# Editing an antibody Fv against a HicA family toxin

## The starting design and how it sits

The starting design is an antibody Fv, a VH domain paired with a VL domain, modelled against a bacterial HicA family toxin from a type II toxin-antitoxin system. All structures and binding outcomes here come from a structure prediction model, and none has been measured.

Target: MPPNVRELIKSLKQAGFEDRGGKGSRRNFVHPNVSKPVTISGKLGEDAKKYQIRAVEMAVQEAQK

Starting design: VH: EVQLVESGGGLVQPGGSLRLSCAASGFTSDDDQQHWVRQAPGKGLEWVAYIYLSSGTKSYADSVKGRFTISADTSKNTAYLQMNSLRAEDTAVYYCARVSLDEDQLIPTYYWGQGTLVTVSS VL: DIQMTQSPSSLSASVGDRVTITCRASQSVLTSLAWYQQKPGKAPKLLIYSADSLESGVPSRFSGSGSGTDFTLTISSLQPEDFATYYCQQTLLIPFTFGQGTKVEIK

Co-folded model of the target and the binder:
Amino acid sequence: MPPNVRELIKSLKQAGFEDRGGKGSRRNFVHPNVSKPVTISGKLGEDAKKYQIRAVEMAVQEAQK
Amino acid sequence: EVQLVESGGGLVQPGGSLRLSCAASGFTSDDDQQHWVRQAPGKGLEWVAYIYLSSGTKSYADSVKGRFTISADTSKNTAYLQMNSLRAEDTAVYYCARVSLDEDQLIPTYYWGQGTLVTVSS
Amino acid sequence: DIQMTQSPSSLSASVGDRVTITCRASQSVLTSLAWYQQKPGKAPKLLIYSADSLESGVPSRFSGSGSGTDFTLTISSLQPEDFATYYCQQTLLIPFTFGQGTKVEIK
Repeated sequence: MPPNVRELIKSLKQAGFEDRGGKGSRRNFVHPNVSKPVTISGKLGEDAKKYQIRAVEMAVQEAQK
Repeated sequence: EVQLVESGGGLVQPGGSLRLSCAASGFTSDDDQQHWVRQAPGKGLEWVAYIYLSSGTKSYADSVKGRFTISADTSKNTAYLQMNSLRAEDTAVYYCARVSLDEDQLIPTYYWGQGTLVTVSS
Repeated sequence: DIQMTQSPSSLSASVGDRVTITCRASQSVLTSLAWYQQKPGKAPKLLIYSADSLESGVPSRFSGSGSGTDFTLTISSLQPEDFATYYCQQTLLIPFTFGQGTKVEIK
């Protein structure tokens, strides 16, 4: 079972990303070590799509450098 | 196509030094990560270190911090692991591994070398 | 550091059996989990990446599932060539720790 959108957001916040908000259900997360903001969309309980999961995983890894 | 070849393993006394090389061929991505993973005889796998080739950012397992240094020479497509103050517990087969990312699909590709044996013994 | 705990440490099974190996992370790794097969004297071979994605050239009897902290590698019909030790590795947070391994023996 894939992680849901809430779990992605939790992982980003735990890695030190800041939620800058966005339009509608879109949220933008930034971190000083990560060059591009991470955009998350969808309802919190919705299963995340693979590309969203991978983007969050890469961003979390990038934040640690 | 893509190959990783480790070299530099051998027999060394405790307190000695050794430098391992990991020569990569067939690939030239700036975003690749180069890793070292070791396996003591009869034991499991232990991650040792990595370096981001694009930024030179590196990190180490606690068991080797202060004694081992990972580096890379991108002009030679080669990564190195300098091992100083070697101990008996550093005896292992050392593997280099490379993680490459397909920019368009964000799918990682994993490559492993054949391993090189380091023996630390009196 | 994230601890990765595999179960069981070893098992024996017959050709044709369904084999299940589990891996538990001490905190969520999302889907950043890989499974490797290693035969004596050889480098590890990647089987599964991103928890459930089959590496190219790996037989379809291998499958992975799970996310967060609980992950499973399944061999749907064990073959004689599947005698090996299997490792999970989390690849989200430094250090990228491995499980202790599961040795699969064919009866």

Residues are numbered sequentially along each chain, with no antibody numbering scheme. Binder residues are labelled VH or VL, and unlabelled residues belong to the target.

The Fv lies mainly along the toxin's C-terminal helix. In CDR-L1, VL Thr31 and VL Ser32 each hydrogen-bond to Glu57 through both backbone and side chain. VL Thr31 also rests against Pro3 and Ile53, while VL Leu30 touches Leu8, Ser11 and Glu57. In CDR-L3, VL Leu92 covers Glu57 and Val60, and the backbone bonds to Gln61 and Gln64. VL Asp52 forms a salt bridge with Lys50, and VL Ser67 bonds to the backbone of Met1.

On the other side, VH Leu101 and VH Leu106 of CDR-H3 meet Met58, while VH Tyr52 and VH Thr57 of CDR-H2 lie against the terminal Lys65.

Each variant is built on the running best and compared with it. Edits come in pairs, so their separate effects can only be inferred.

## VH T57E/VL T91S

This variant ranks about level with the starting design, which remains the running best. VH Glu57 lies against Lys65 as the threonine does, without forming the salt bridge its charge might suggest. VL Ser91 keeps the bond to Gln61, which uses the backbone and needs no threonine methyl group. Nonpolar contacts with Met58 and Gln64 disappear elsewhere, at no evident net cost.

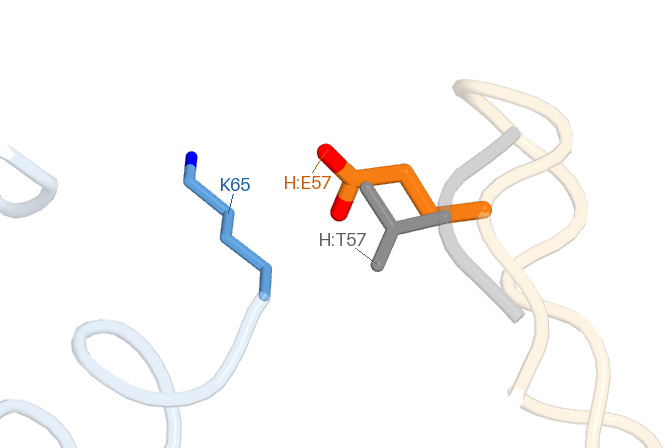
VH T57E beside Lys65, with the old side chain gray, the new one orange and target residues blue, as in all the close-ups. These views use one predicted model apiece and draw its polar contacts as dashes; some don't hold up in repeat predictions, and the text doesn't count them.

## VL T31S/L93Q

The modelled interface deteriorates sharply, and the pair is dropped. VL Ser31 keeps the backbone bond to Glu57 but loses the side-chain bond and the contacts with Pro3 and Ile53. Serine still has a hydroxyl, so threonine's methyl group may both supply packing and help aim that hydroxyl. VL residue 93 is peripheral before and after, which makes the first edit the likelier cause.

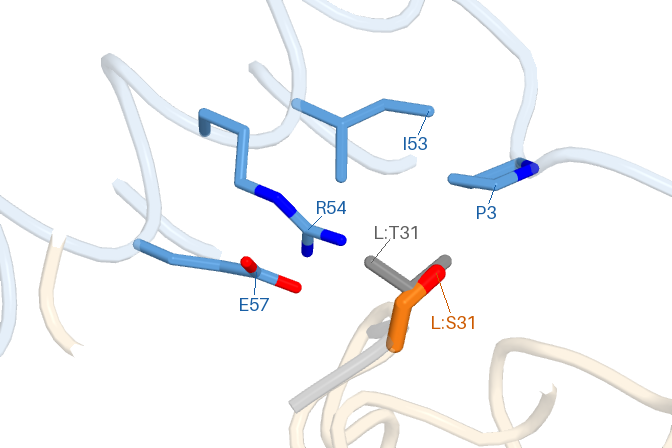
VL T31S with Pro3, Ile53, Arg54 and Glu57.

## VL L30P/S53R

These edits are predicted to destabilize the complex severely and are discarded. The model cannot place the variant reliably, so its contacts are unknown. VL Leu30 normally spans Leu8, Ser11 and Glu57; proline is shorter and restricts the backbone just ahead of the residues that bind Glu57. VL Ser53 only grazes Lys50, but arginine there could bring like charges together.

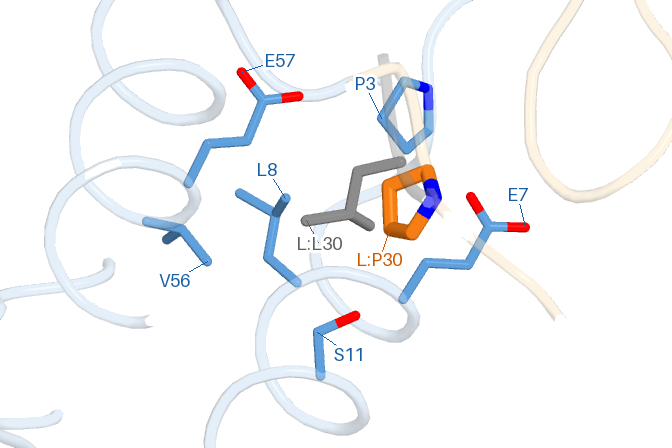
VL L30P, with the variant laid onto the earlier design's pose, near Pro3, Leu8, Ser11 and Glu57.

## VL V29G/D52I

The variant underperforms in silico, so the starting design stays. Uncharged VL Ile52 gives up the salt bridge to Lys50 and finds no lasting partner. VL residue 29 hardly reaches Glu57 in either form, though glycine could loosen CDR-L1 from within. New contacts elsewhere, including VH Asp31 with Lys65 and VL Gln27 with Gln14, apparently fail to compensate.

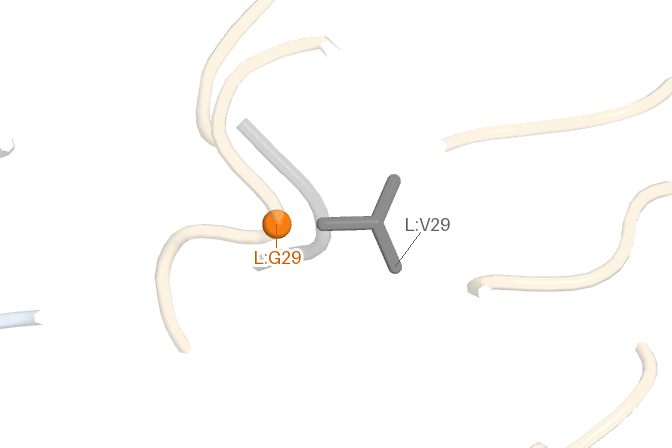
VL V29G, with no target residue close enough to be drawn.

## VL T31A/S32R

This pair ranks far worse and is set aside. VL Ala31 retains only its backbone bond to Glu57. VL Arg32 leans against that glutamate and forms a salt bridge, but loses the hydrogen bonds that serine makes. The Lys50 salt bridge and the VL Leu92 bond to Gln64 also go. Complementary charge seems a poor substitute for small hydroxyl side chains fitted closely around the carboxylate.

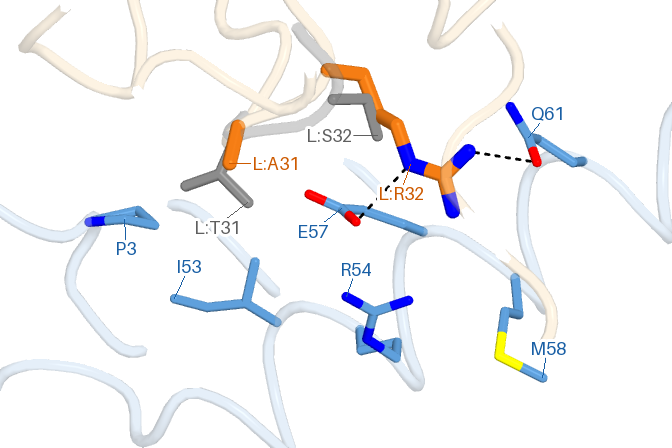
VL T31A/S32R with Pro3, Ile53, Glu57, Met58 and Gln61.

## VL T31R/L92Y

A large predicted destabilization rules out this variant. VL Arg31 touches Pro3 but neither bonds to Glu57 nor pairs with its charge. VL Tyr92 still meets Val60, yet loses leucine's contact with Glu57 and its backbone bond to Gln64. Both side chains are larger than the originals and may hold the loops away from the helix.

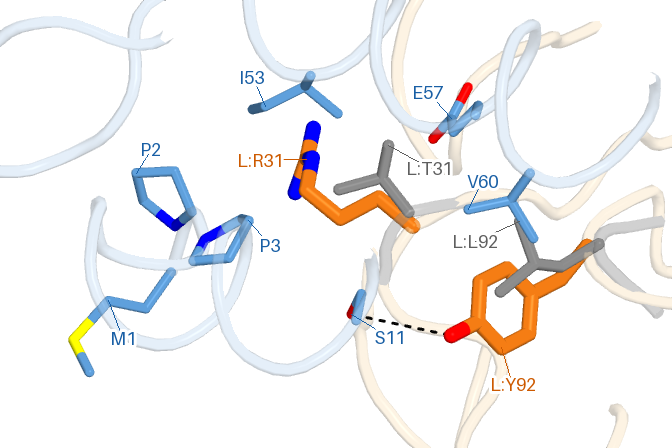
VL T31R/L92Y with Pro3, Ile53, Glu57 and Val60.

## VH T57K/E103L

The modelled interface improves, and both edits enter the running best. The edited residues explain little: VH Lys57 only brushes Gln64 and Lys65, and VH residue 103 has no persistent target contact as either glutamate or leucine.

The gains lie elsewhere. VH Asp31 now rests against Lys65 and forms a salt bridge with it, and VH Pro108 meets Gln61. Meanwhile VH Leu101 leaves Met58, VL Thr31 leaves Ile53, and the Lys50 salt bridge is lost. The Fv may be settling slightly differently, but neither edit can be credited alone.

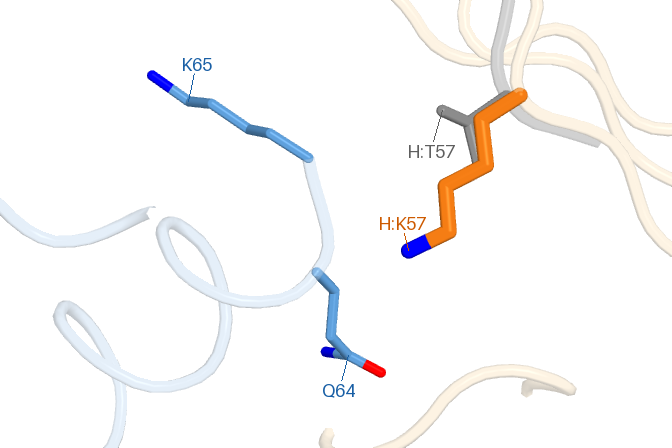
VH T57K near Gln64 and Lys65, with the old binder laid onto the new pose.

## VH L106M/VL T91K

Against the new running best, this variant ranks worse and is not kept. VH Met106 only skims Arg54 and Met58, whereas the branched leucine sits firmly against Met58. VL Lys91 loses the backbone bond to Gln61, and the contacts of VL Leu92 and VH Pro108 with that glutamine go too. Since serine preserves the bond at VL position 91, the site probably suits a small side chain.

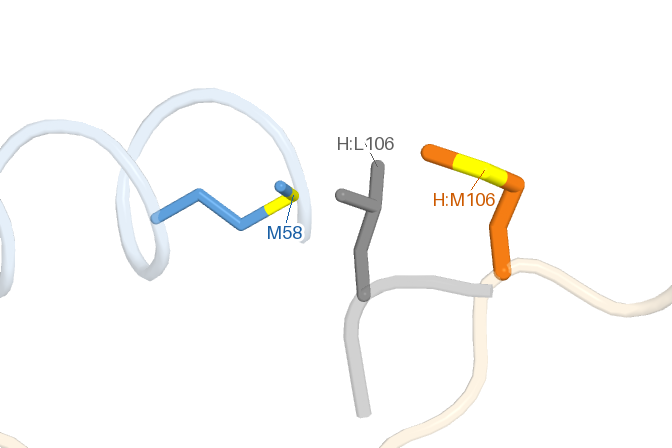
VH L106M near Met58, with the old binder laid onto the new pose.

## VH Q105S/VL S32N

The pair underperforms badly in silico and is abandoned. No dependable binding pose emerges, so only the old contacts offer clues. VH Gln105 has just a glancing contact with Arg54, while VL Ser32 is closely bonded to Glu57. Asparagine can donate hydrogen bonds, but its larger amide may not fit where the hydroxyl does, a reading consistent with the arginine variant.

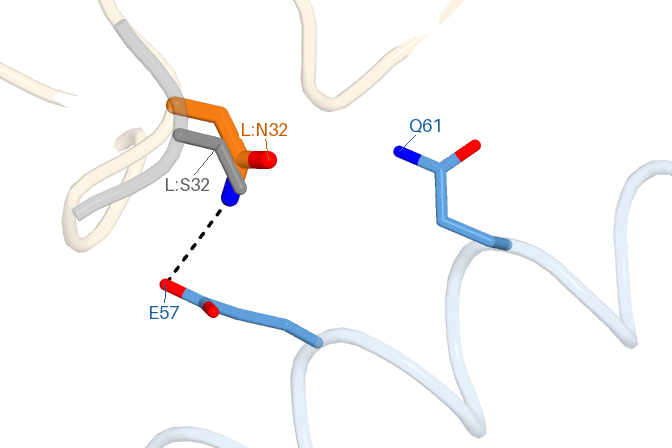
VL S32N with Glu57 and Gln61.

## VH K57T/VL I94V

These edits are predicted to destabilize the complex, leaving the running best unchanged. The restored VH Thr57 lies against Lys65 again, but VH Asp31 no longer nestles there, and VH Pro108 and VL Leu92 lose their hold on Gln61. VL Val94 keeps the backbone bond to Gln64 without isoleucine's side-chain contact. The result hints that VH Lys57 helps indirectly, although the shorter VL side chain could also explain it.

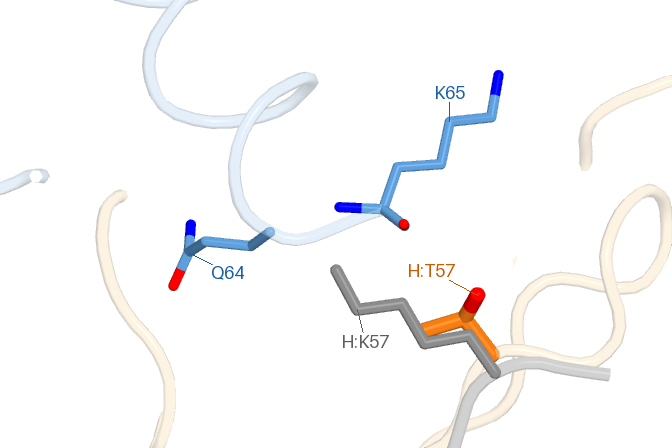
VH K57T near Gln64 and Lys65, with the old binder laid onto the new pose.

## VH Y50D/VL T31Y

The modelled interface deteriorates, and neither edit is retained. VL Tyr31 reaches Ile53 and keeps the backbone bond to Glu57, but loses the side-chain bond, presumably because its hydroxyl sits too far out. VH Asp50 gives up tyrosine's faint contact with Gln64, and VH Pro108 separates from Gln61.

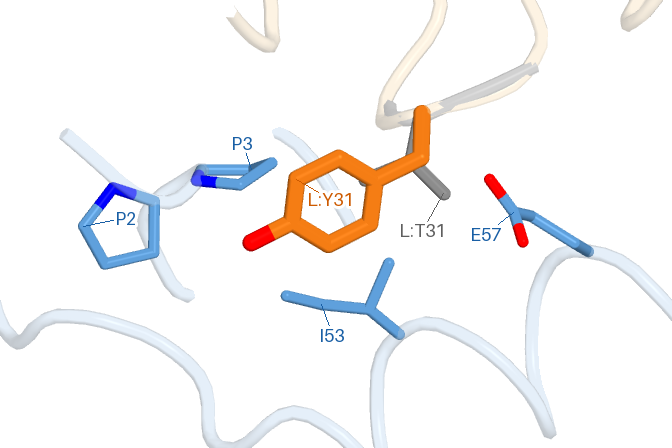
VL T31Y with Pro2, Pro3, Ile53 and Glu57.

## VH Y52V/VL F96Y

This variant outperforms the running best in silico and replaces it, with both edits carried forward. VL Phe96 scarcely touches Gln61, whereas tyrosine adds a hydroxyl to the same ring and hydrogen-bonds to it. VH Val52 gives up the old tyrosine's contact with Gln64 but stays against Lys65, which VH Leu101 now meets as well. The new bond is an appealing explanation, though a better fit around Lys65 may contribute.

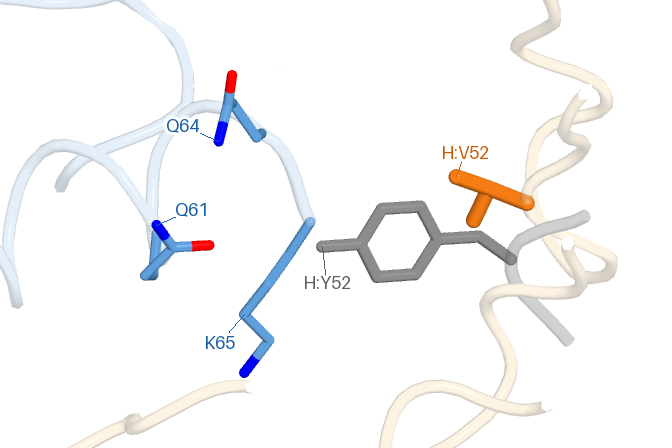
VH Y52V with Gln61, Gln64 and Lys65.

## VL T31I/L92F

The ranking is far worse, and the pair is dropped. VL Ile31 is branched like threonine and lies against Ile53 and Glu57, but has no hydroxyl to offer the carboxylate. VL Phe92 keeps Val60 and the backbone bonds to Gln61 and Gln64, while trading Glu57 for Ser11. VH Leu101 also leaves Lys65. Added nonpolar contact apparently cannot replace the close fit around Glu57.

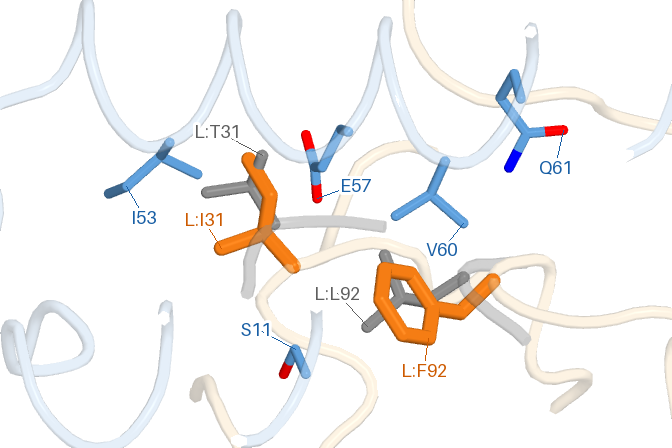
VL T31I/L92F with Ser11, Ile53, Glu57, Val60 and Gln61.

## VL S28D/T31P

These edits are predicted to destabilize the complex greatly and are not adopted. The variant's placement is too uncertain to read contacts from. Proline at VL position 31 has neither a hydroxyl nor a backbone NH to donate to Glu57. VL Ser28 lies against Glu7, so aspartate there could add charge repulsion.

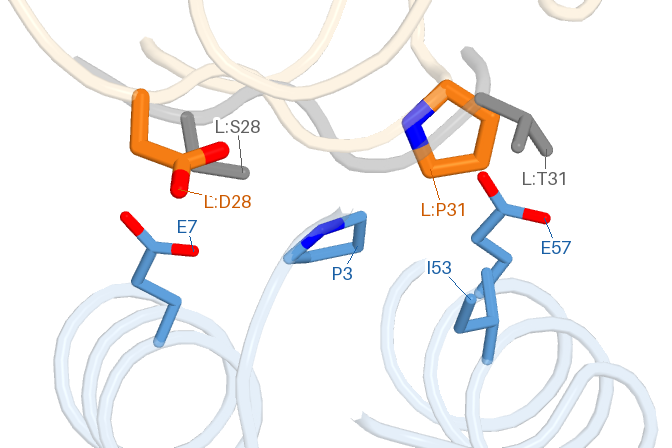
VL S28D/T31P, with the variant laid onto the earlier design's pose, near Pro3, Glu7, Ile53 and Glu57.

## VH V52L/VL L93H

The variant ranks worse and is set aside. VH Leu52 loses valine's contact with Lys65 and only grazes Gln64. Tyrosine also reaches Lys65 from this position, so shape probably matters more than size alone. VL Leu93 rests on Gln14 and Ala15 in the running best, while the more polar histidine leaves Ala15 for Ser11. A new bond from VL Ser28 to Glu7 does not offset these changes.

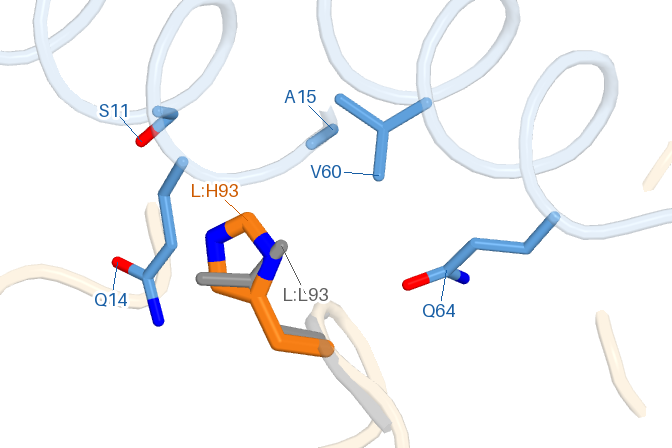
VL L93H with Ser11, Gln14, Ala15, Val60 and Gln64.

## The resulting design

The best design overall carries VH Y52V/T57K/E103L and VL F96Y. It ranks far better than the start in silico, and its interface is predicted with confidence.

Final design: VH: EVQLVESGGGLVQPGGSLRLSCAASGFTSDDDQQHWVRQAPGKGLEWVAYIVLSSGKKSYADSVKGRFTISADTSKNTAYLQMNSLRAEDTAVYYCARVSLDLDQLIPTYYWGQGTLVTVSS VL: DIQMTQSPSSLSASVGDRVTITCRASQSVLTSLAWYQQKPGKAPKLLIYSADSLESGVPSRFSGSGSGTDFTLTISSLQPEDFATYYCQQTLLIPYTFGQGTKVEIK

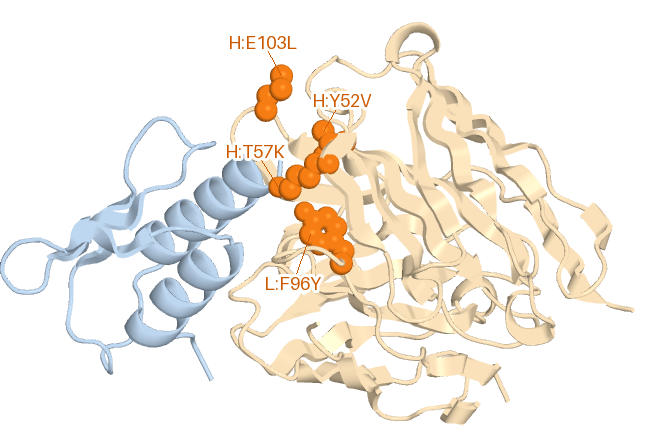
The whole final complex, with the target pale blue, the binder pale orange and side chains that differ from the start as orange spheres.

## What this target wants from a binder

The predictions favor small hydroxyl side chains around Glu57, specifically VL Thr31 and VL Ser32. Every variant replacing either ranks worse, usually far worse, although each also carries a second edit. Beside them, the modelled interface favors VL Leu30 against Pro3, Leu8 and Val56, and VL Leu92 over Glu57 and Val60.

Further along the helix, Gln61 and Gln64 take hydrogen bonds from the CDR-L3 backbone. The predictions favor a small residue at VL 91, isoleucine at VL 94 and a tyrosine hydroxyl at VL 96. Aliphatic side chains suit the flanks: VL Leu93 at Ala15, VH Leu106 at Met58, and VH Val52 and VH Leu101 at Lys65. VH Lys57 and VH Leu103 are favored as a pair, for reasons the contacts leave unclear.

The predictions argue against proline at VL 30 or 31, aromatic rings at VL 92, and trading the close hydrogen bonds to Glu57 for bulk or positive charge.